A nanobody against a plant ADP-ribosyl cyclase

The target was an ADP-ribosyl cyclase/cyclic ADP-ribose hydrolase from a flowering plant of the Pentapetalae, possibly a single domain of the full protein. The binder was a nanobody (VHH) of 120 residues.

Target sequence: MATPIETPKASNSSSEFKFNYDIFLSFRGLDTRKKFTDHLYHALNRAGFRTFRDDDEIRRSENINSELQRAIKYSKMSLIVFSEDYASSNACLFEVQTILEHCKKSDHFILPVFYDVDPGRVKEQARDLEKKDSSEKTKGRSAALKEVASMAGMVLQNQEDG

Starting binder sequence: QVQLVESGGGMVQPGGSLRLSCAASGFDIRFGILSWVRRAPGKGPEWVSTIIPFIDSTDYADSVKGRFTISRDNAKNTLYLQMNSLKPEDTALYYCAKARPDAGDGSAYWGQGTQVTVSS

The predicted pose of the binder on its target:
Amino acid sequence: MATPIETPKASNSSSEFKFNYDIFLSFRGLDTRKKFTDHLYHALNRAGFRTFRDDDEIRRSENINSELQRAIKYSKMSLIVFSEDYASSNACLFEVQTILEHCKKSDHFILPVFYDVDPGRVKEQARDLEKKDSSEKTKGRSAALKEVASMAGMVLQNQEDG
Amino acid sequence: QVQLVESGGGMVQPGGSLRLSCAASGFDIRFGILSWVRRAPGKGPEWVSTIIPFIDSTDYADSVKGRFTISRDNAKNTLYLQMNSLKPEDTALYYCAKARPDAGDGSAYWGQGTQVTVSS
Repeated sequence: MATPIETPKASNSSSEFKFNYDIFLSFRGLDTRKKFTDHLYHALNRAGFRTFRDDDEIRRSENINSELQRAIKYSKMSLIVFSEDYASSNACLFEVQTILEHCKKSDHFILPVFYDVDPGRVKEQARDLEKKDSSEKTKGRSAALKEVASMAGMVLQNQEDG
Repeated sequence: QVQLVESGGGMVQPGGSLRLSCAASGFDIRFGILSWVRRAPGKGPEWVSTIIPFIDSTDYADSVKGRFTISRDNAKNTLYLQMNSLKPEDTALYYCAKARPDAGDGSAYWGQGTQVTVSS
């Protein structure tokens, strides 16, 4: 039912990618209600989208960055759930930058979801990162946040705290 | 490579209907932002409608609301524009467009267009 891309075709024996996932789900669990992201993850899978969920509690794998890069590379899209302190997580900053870099090499679709935060607030946090640290690394991460926060997306208010 | 091929244009009388198709290849339309844009003779491009299939979000220019419906068939990887109650001012070359995710300034992949002519 889900339509993952099969192994590379023979016409150009190494030119096609195999997709393991439809969706790479990026979020920061400390800010995002676990109930919301759990429901979102399960709803996506129930709808037939194979979804990689990156747990923000930092995976215990010794090669977390290479696993993330592979998961992003072999996903058709990324769903990025921005929340109150998404930009304060180095792991999330690495993810958003990696997703955007991959997007520049392919037709990787990015959809931001602004959970109880607006796009302007995320862009302001990106500017604040640059004010505190003018390194090229921080400039790149700030630029990635600003670019993704400017994309068409969804703004949700926290009304599900039951 | 992303390809978009429009079809379904033609001549109709005012009040008539047409359905345009846009066959997409090189990407999965479920994971993208897709639009119809039209260009009347001697004019610049005019946005008509946009769909984000992943969330079923649709939007329309005021000039076509209630008359045009954007839709898709995921299994055929095809986008549609149903045009009802056509008017002479709807005469244009209609393009299907896919937003480029990495373009900082709104560039898109385009098809070659399909001509719609509404005349009495």

Residues are numbered sequentially along each chain, without an antibody numbering scheme. The site on the target combined hydrophobic residues, including Ile23, Phe49, Met77, Phe109, Leu111 and Met154, with charged ones such as Asp22, Lys76, Lys104 and Asp107. The starting binder met it with all three of its binding loops, CDR1, CDR2 and CDR3. All structures and outcomes were computed rather than measured, with each effect judged by comparing predicted interfaces.

1. The first design carried Asp28Thr in CDR1, where the binder's aspartate had formed a salt bridge with target Lys76. The substitution rendered the binder less potent at binding the target in the prediction, and the starting design remained the running best. The variant could not be placed on the target with confidence. The salt bridge may have steadied the starting pose, but there were no reliable new contacts against which to check that idea.

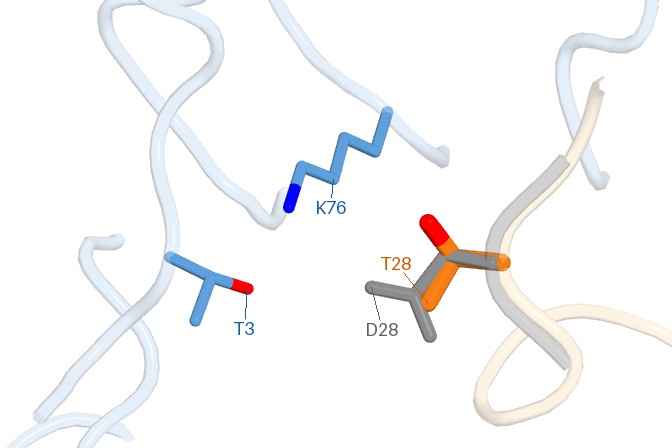
Asp28Thr laid onto the earlier pose near target Lys76, with the old side chain gray, the new one orange and target residues blue. Dashes in these pictures mark polar contacts in a single prediction; the text counts only contacts that most of the models share.

2. Phe54Val changed a CDR2 residue whose ring had rested against target Ile23, Phe49, Met77 and Leu111. Predicted binding rose, and this design became the running best. Valine kept the first three contacts, while a shift in pose brought binder Ile52 onto target Leu111 and binder Ile33 onto target Ala152. The binder's Asp28 salt bridge was lost, as was a hydrogen bond from its Tyr109 to target Asp107. The smaller side chain probably let neighboring residues settle onto the hydrophobic surface, outweighing those polar losses.

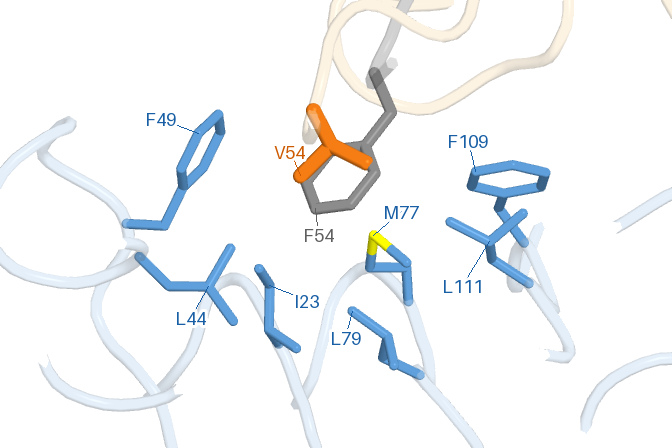
Phe54Val among target residues including Ile23, Phe49, Met77 and Leu111.

3. Pro101Gln replaced a CDR3 proline that had only grazed target Cys103 and His108. Per the model, the substitution greatly enhanced recognition of the target, and it was carried forward. Glutamine lay against target Phe109, Ile110 and Met151 and formed a hydrogen bond to the Ile110 backbone. An amide can pair with exposed main chain while the rest of the residue packs, and that combination likely explained the gain.

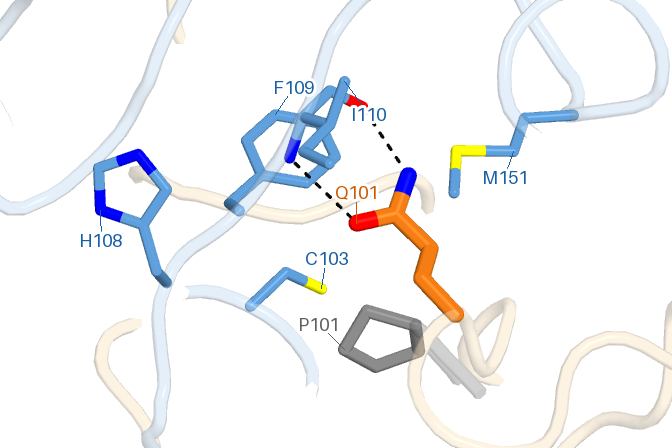
Pro101Gln with target Cys103, His108, Phe109, Ile110 and Met151.

4. Ser57Thr added a methyl group to a CDR2 residue in faint contact with target Met154. It left the binder about equally potent in predicted binding and was not kept. Threonine touched the methionine just as lightly, suggesting that the extra methyl found little to do.

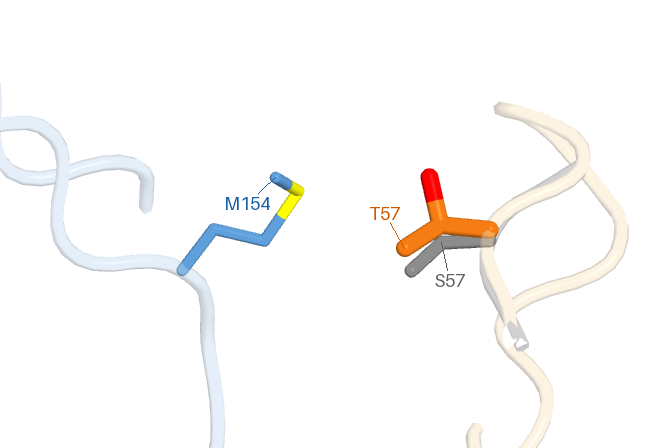
Ser57Thr beside target Met154.

5. Gly32Leu put a side chain on a CDR1 glycine that had just brushed target Phe109. Modelled binding dropped, so the running best stood. Leucine packed against Phe109 and binder Ile33 reached target Leu111, but binder Phe31 lost Phe109 and binder Ile55 lost Leu111. The added bulk may have displaced its neighbors, or the loop may have needed the backbone freedom of glycine.

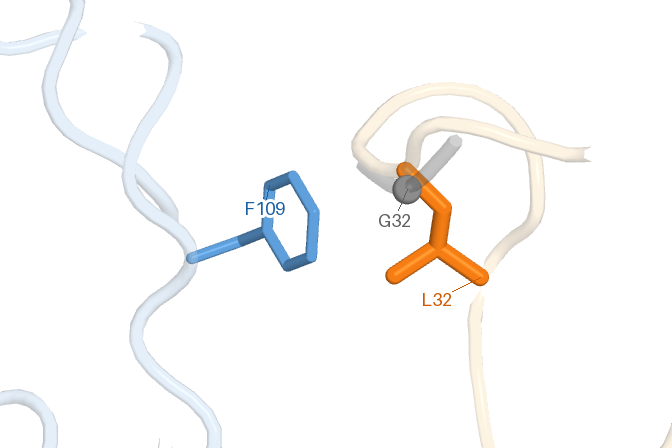
Gly32Leu beside target Phe109.

6. Phe27Asn replaced a CDR1 ring that had made only glancing contact with target Asp107. According to the model, this probably left recognition intact, and the running best was unchanged. Asparagine made similarly slight contact, so the position appeared to contribute little to the interface.

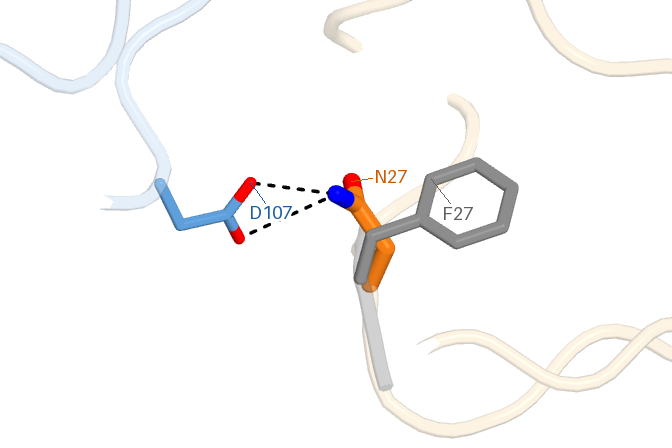
Phe27Asn beside target Asp107.

7. This design combined Arg30Gln, Gly32Ala and Ile52Leu. In CDR1, Arg30 had sat near the like charge of target Lys76 and Gly32 had skimmed target Phe109, while in CDR2 Ile52 had packed against target Leu111 and Met154. Together the substitutions made the binder far less potent in predicted binding, and none was kept. Gln30 rested on target Phe49, Ala32 had no stable contact, and Leu52 only grazed target Gly153 and Met154. Binder Pro53 gained contact with target Phe109 as binder Phe31 lost it, and binder Ile55 came off target Leu111. Poorer packing around Leu111 was a plausible cause, although no single substitution could be blamed.

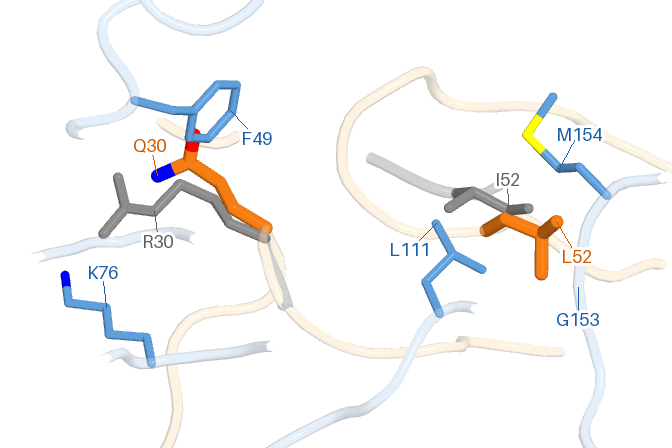
Ile52Leu and Arg30Gln with target Phe49, Lys76, Leu111, Gly153 and Met154.

8. Gln101Met replaced the CDR3 glutamine that had packed against target Phe109, Ile110 and Met151 and hydrogen-bonded to the Ile110 backbone. Computed binding fell steeply, and glutamine stayed. Methionine kept those packing partners and added target Asp107 and His108, with a backbone hydrogen bond to Asp107, but the bond to Ile110 was gone. In the shifted pose, Asp107 also formed a salt bridge with binder Lys98 and a backbone hydrogen bond with binder Asp102, bringing the two acids close. Binder Ile33 and Ile52 lost target Ala152 and Met154, respectively. The extra contacts apparently could not replace the Ile110 hydrogen bond and the pose it supported.

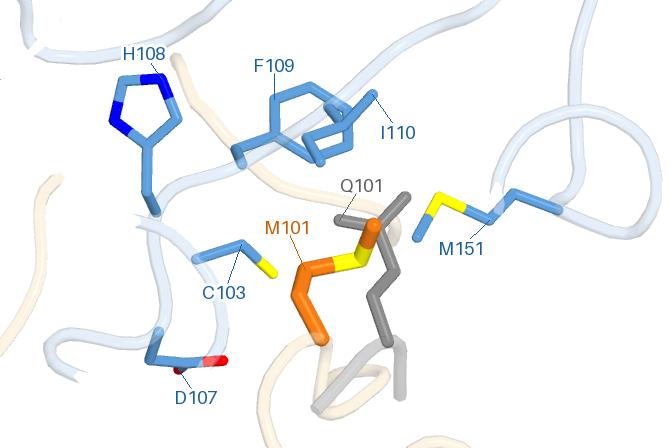
Gln101Met with target residues including Asp107, His108, Phe109, Ile110 and Met151.

9. Phe27Tyr in CDR1 came with Asp102Trp and Ala103Thr in CDR3. The old residues had touched the target only lightly: Phe27 at Asp107, Asp102 at Cys103 and Lys104, and Ala103 at Lys104. Per the model, the combination probably impaired recognition, and it was set aside. Tryptophan leaned on target Lys104, Tyr27 and Thr103 made no lasting contact, and binder Ile52 lost target Met154. These changes did not clearly explain the decline or tie it to one substitution.

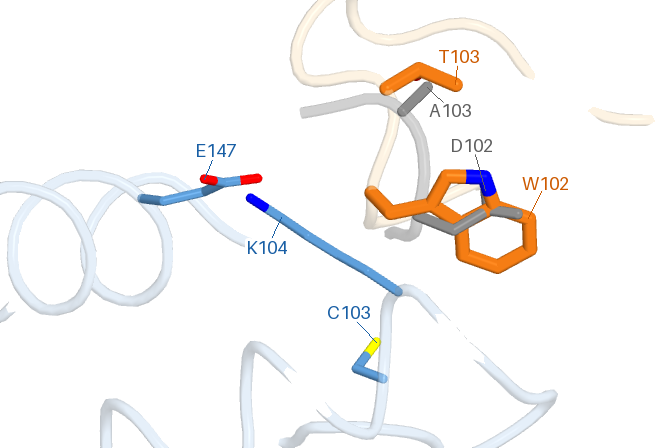
Asp102Trp and Ala103Thr with target Cys103, Lys104 and Glu147.

10. Gly26Asn in CDR1 was joined with Gln101Asp and Gly104Met in CDR3. Binder Gly26 had brushed target Asp107, binder Gly104 had brushed target Lys104 and Glu147, and Gln101 had supplied its packing and its hydrogen bond to target Ile110. The set rendered the binder much less potent in the prediction, and the running best held. The pose moved, leaving Asn26 without a steady partner and Asp101 barely reaching target Phe109. Met104 packed against target Lys104, and binder Ser57 replaced Ile52 on target Met154. A carboxylate is costly to bury and cannot donate a hydrogen bond as an amide can, so Asp101 was a reasonable suspect, though it was not tested alone.

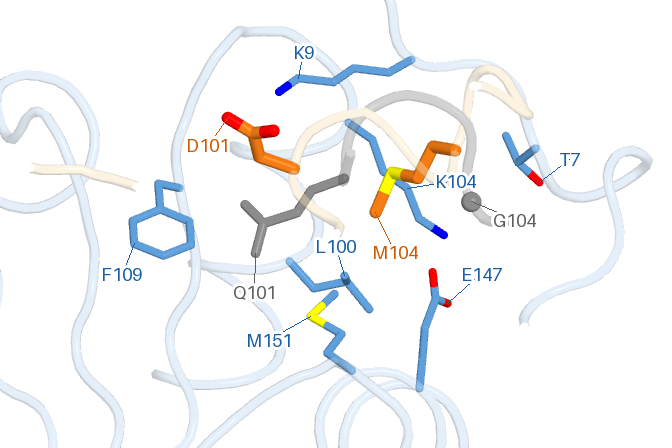
Gln101Asp and Gly104Met near target Lys104, Phe109, Glu147 and Met151, with the old binder laid onto the new pose.

11. Ile52Met changed the CDR2 isoleucine that had lain against target Leu111 and Met154. Predicted binding dropped sharply, and isoleucine was retained. Methionine packed against target Gly153 and Met154 but missed Leu111. Binder Ile55 also lost Leu111, and binder Phe31 lost target Phe109. Leucine had accompanied the same losses in design 7, suggesting that this position needed the beta-branched shape of isoleucine as well as its hydrophobicity.

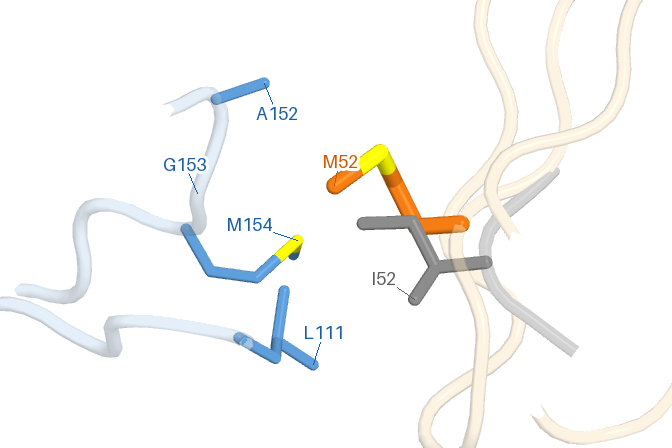
Ile52Met with target Leu111, Ala152, Gly153 and Met154.

12. Phe31Tyr, Ile55His and Gly104His altered one residue in each binding loop. Phe31 had nestled among target Asp22, Phe49, Lys76, Met77 and Phe109, Ile55 had covered target Leu111 and Met154, and Gly104 had grazed target Lys104 and Glu147. The model indicated severely impaired recognition, and the design was not carried forward. No reliable pose emerged, so contacts could not explain the result. Adding polar groups at two largely hydrophobic contacts may have been costly, but the three effects could not be separated.

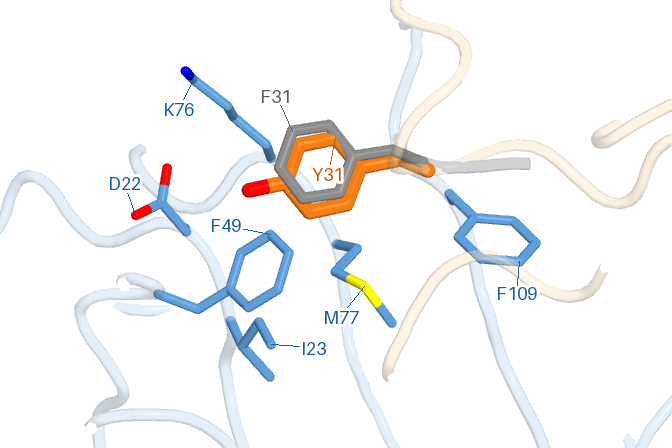
Phe31Tyr laid onto the earlier pose among target Asp22, Ile23, Phe49, Lys76, Met77 and Phe109.

13. Ile55Leu in CDR2 came with Gln101Asn and Asp105Pro in CDR3. Ile55 had rested on target Leu111 and Met154, Gln101 had engaged target Phe109, Ile110 and Met151, and Asp105 had lacked a steady partner. The substitutions rendered the binder more potent in predicted binding, and all three entered the running best. Leu55 kept the isoleucine's contacts, Asn101 preserved the glutamine's packing and hydrogen bond while adding target Cys103, and Pro105 met target Ser150. As the pose shifted, binder Ile33 gained target Leu111, binder Ser57 replaced Ile52 on target Met154, and binder Phe31 lost target Phe109. The shorter amide and a loop stiffened by proline may have improved the fit, but the credit belonged to the set.

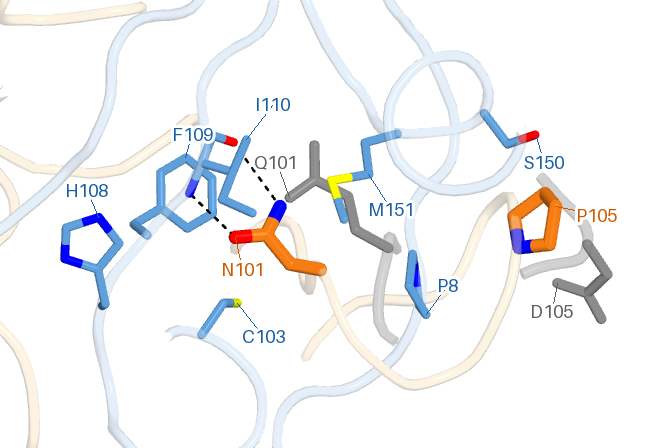
Gln101Asn and Asp105Pro with target residues including Cys103, Phe109, Ile110, Ser150 and Met151.

14. Asn101Tyr replaced the asparagine that had contacted target Cys103, Phe109, Ile110 and Met151 and bonded to the Ile110 backbone. Modelled binding dropped, so asparagine stayed. Tyrosine retained the other three partners but lost Ile110 altogether. In the altered pose, binder Ile52, Lys98 and Asp102 engaged target Met154, Asp107 and Lys104, respectively, while binder Ile33 left target Leu111. As with methionine and aspartate here, the missing hydrogen bond to Ile110 was the likely weakness.

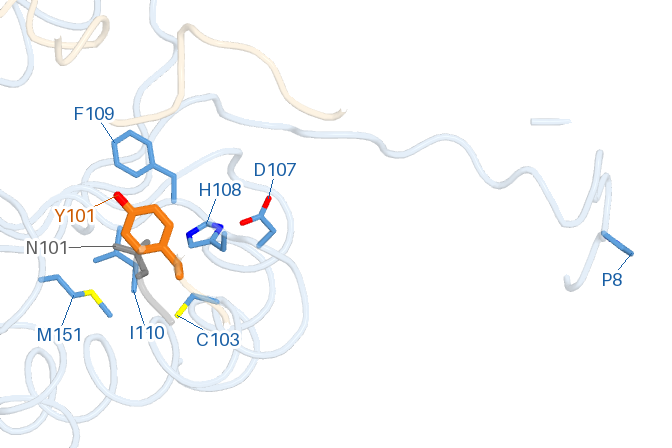
Asn101Tyr with target residues including Cys103, Asp107, Phe109, Ile110 and Met151.

15. Asp102Glu lengthened a CDR3 side chain that had no consistent target contact in the running best. Per the model, it probably left recognition intact, and it was not adopted. The pose shifted, and glutamate only skimmed target Ser150 and Met151, apparently too lightly to matter.

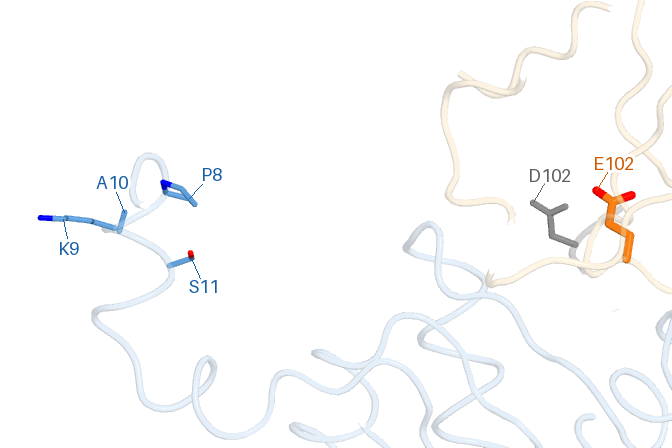
Asp102Glu with target Pro8, Lys9, Ala10 and Ser11.

The best design overall was design 13, which differed from the start by Phe54Val, Ile55Leu, Pro101Asn and Asp105Pro. Its predicted binding was far better than that of the starting design, and its interface was modelled with confidence.

Final binder sequence: QVQLVESGGGMVQPGGSLRLSCAASGFDIRFGILSWVRRAPGKGPEWVSTIIPVLDSTDYADSVKGRFTISRDNAKNTLYLQMNSLKPEDTALYYCAKARNDAGPGSAYWGQGTQVTVSS

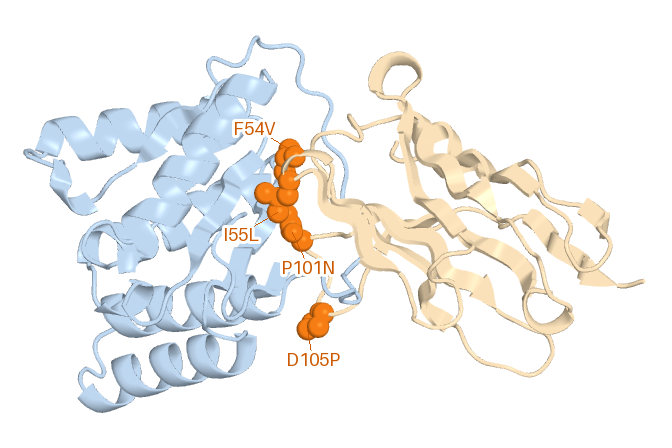
The whole final complex, with the target pale blue, the binder pale orange and side chains that differ from the start as orange spheres.

The predictions favored a binder that covered the target's hydrophobic strands and made a hydrogen bond to the backbone of target Ile110. That bond called for a neutral amide at binder position 101, either glutamine or asparagine. In CDR2, they favored valine over phenylalanine at 54, isoleucine at 52, and leucine or isoleucine at 55, the last two positions both resting on target Leu111. In CDR1, Phe31 and Ile33 supplied further packing, although neither was varied alone, and glycine remained the preferred residue at 32. Proline at 105 belonged to a favorable combination, while the single substitutions at 27, 57 and 102 made little difference.

The predictions disfavored giving up the amide at binder position 101, even for a side chain with more contacts, as well as leucine at 32 and methionine at 52. Threonine at 28 fared poorly in the starting design, and more polar residues at 31 and 55 warranted caution, though they were seen only in combination.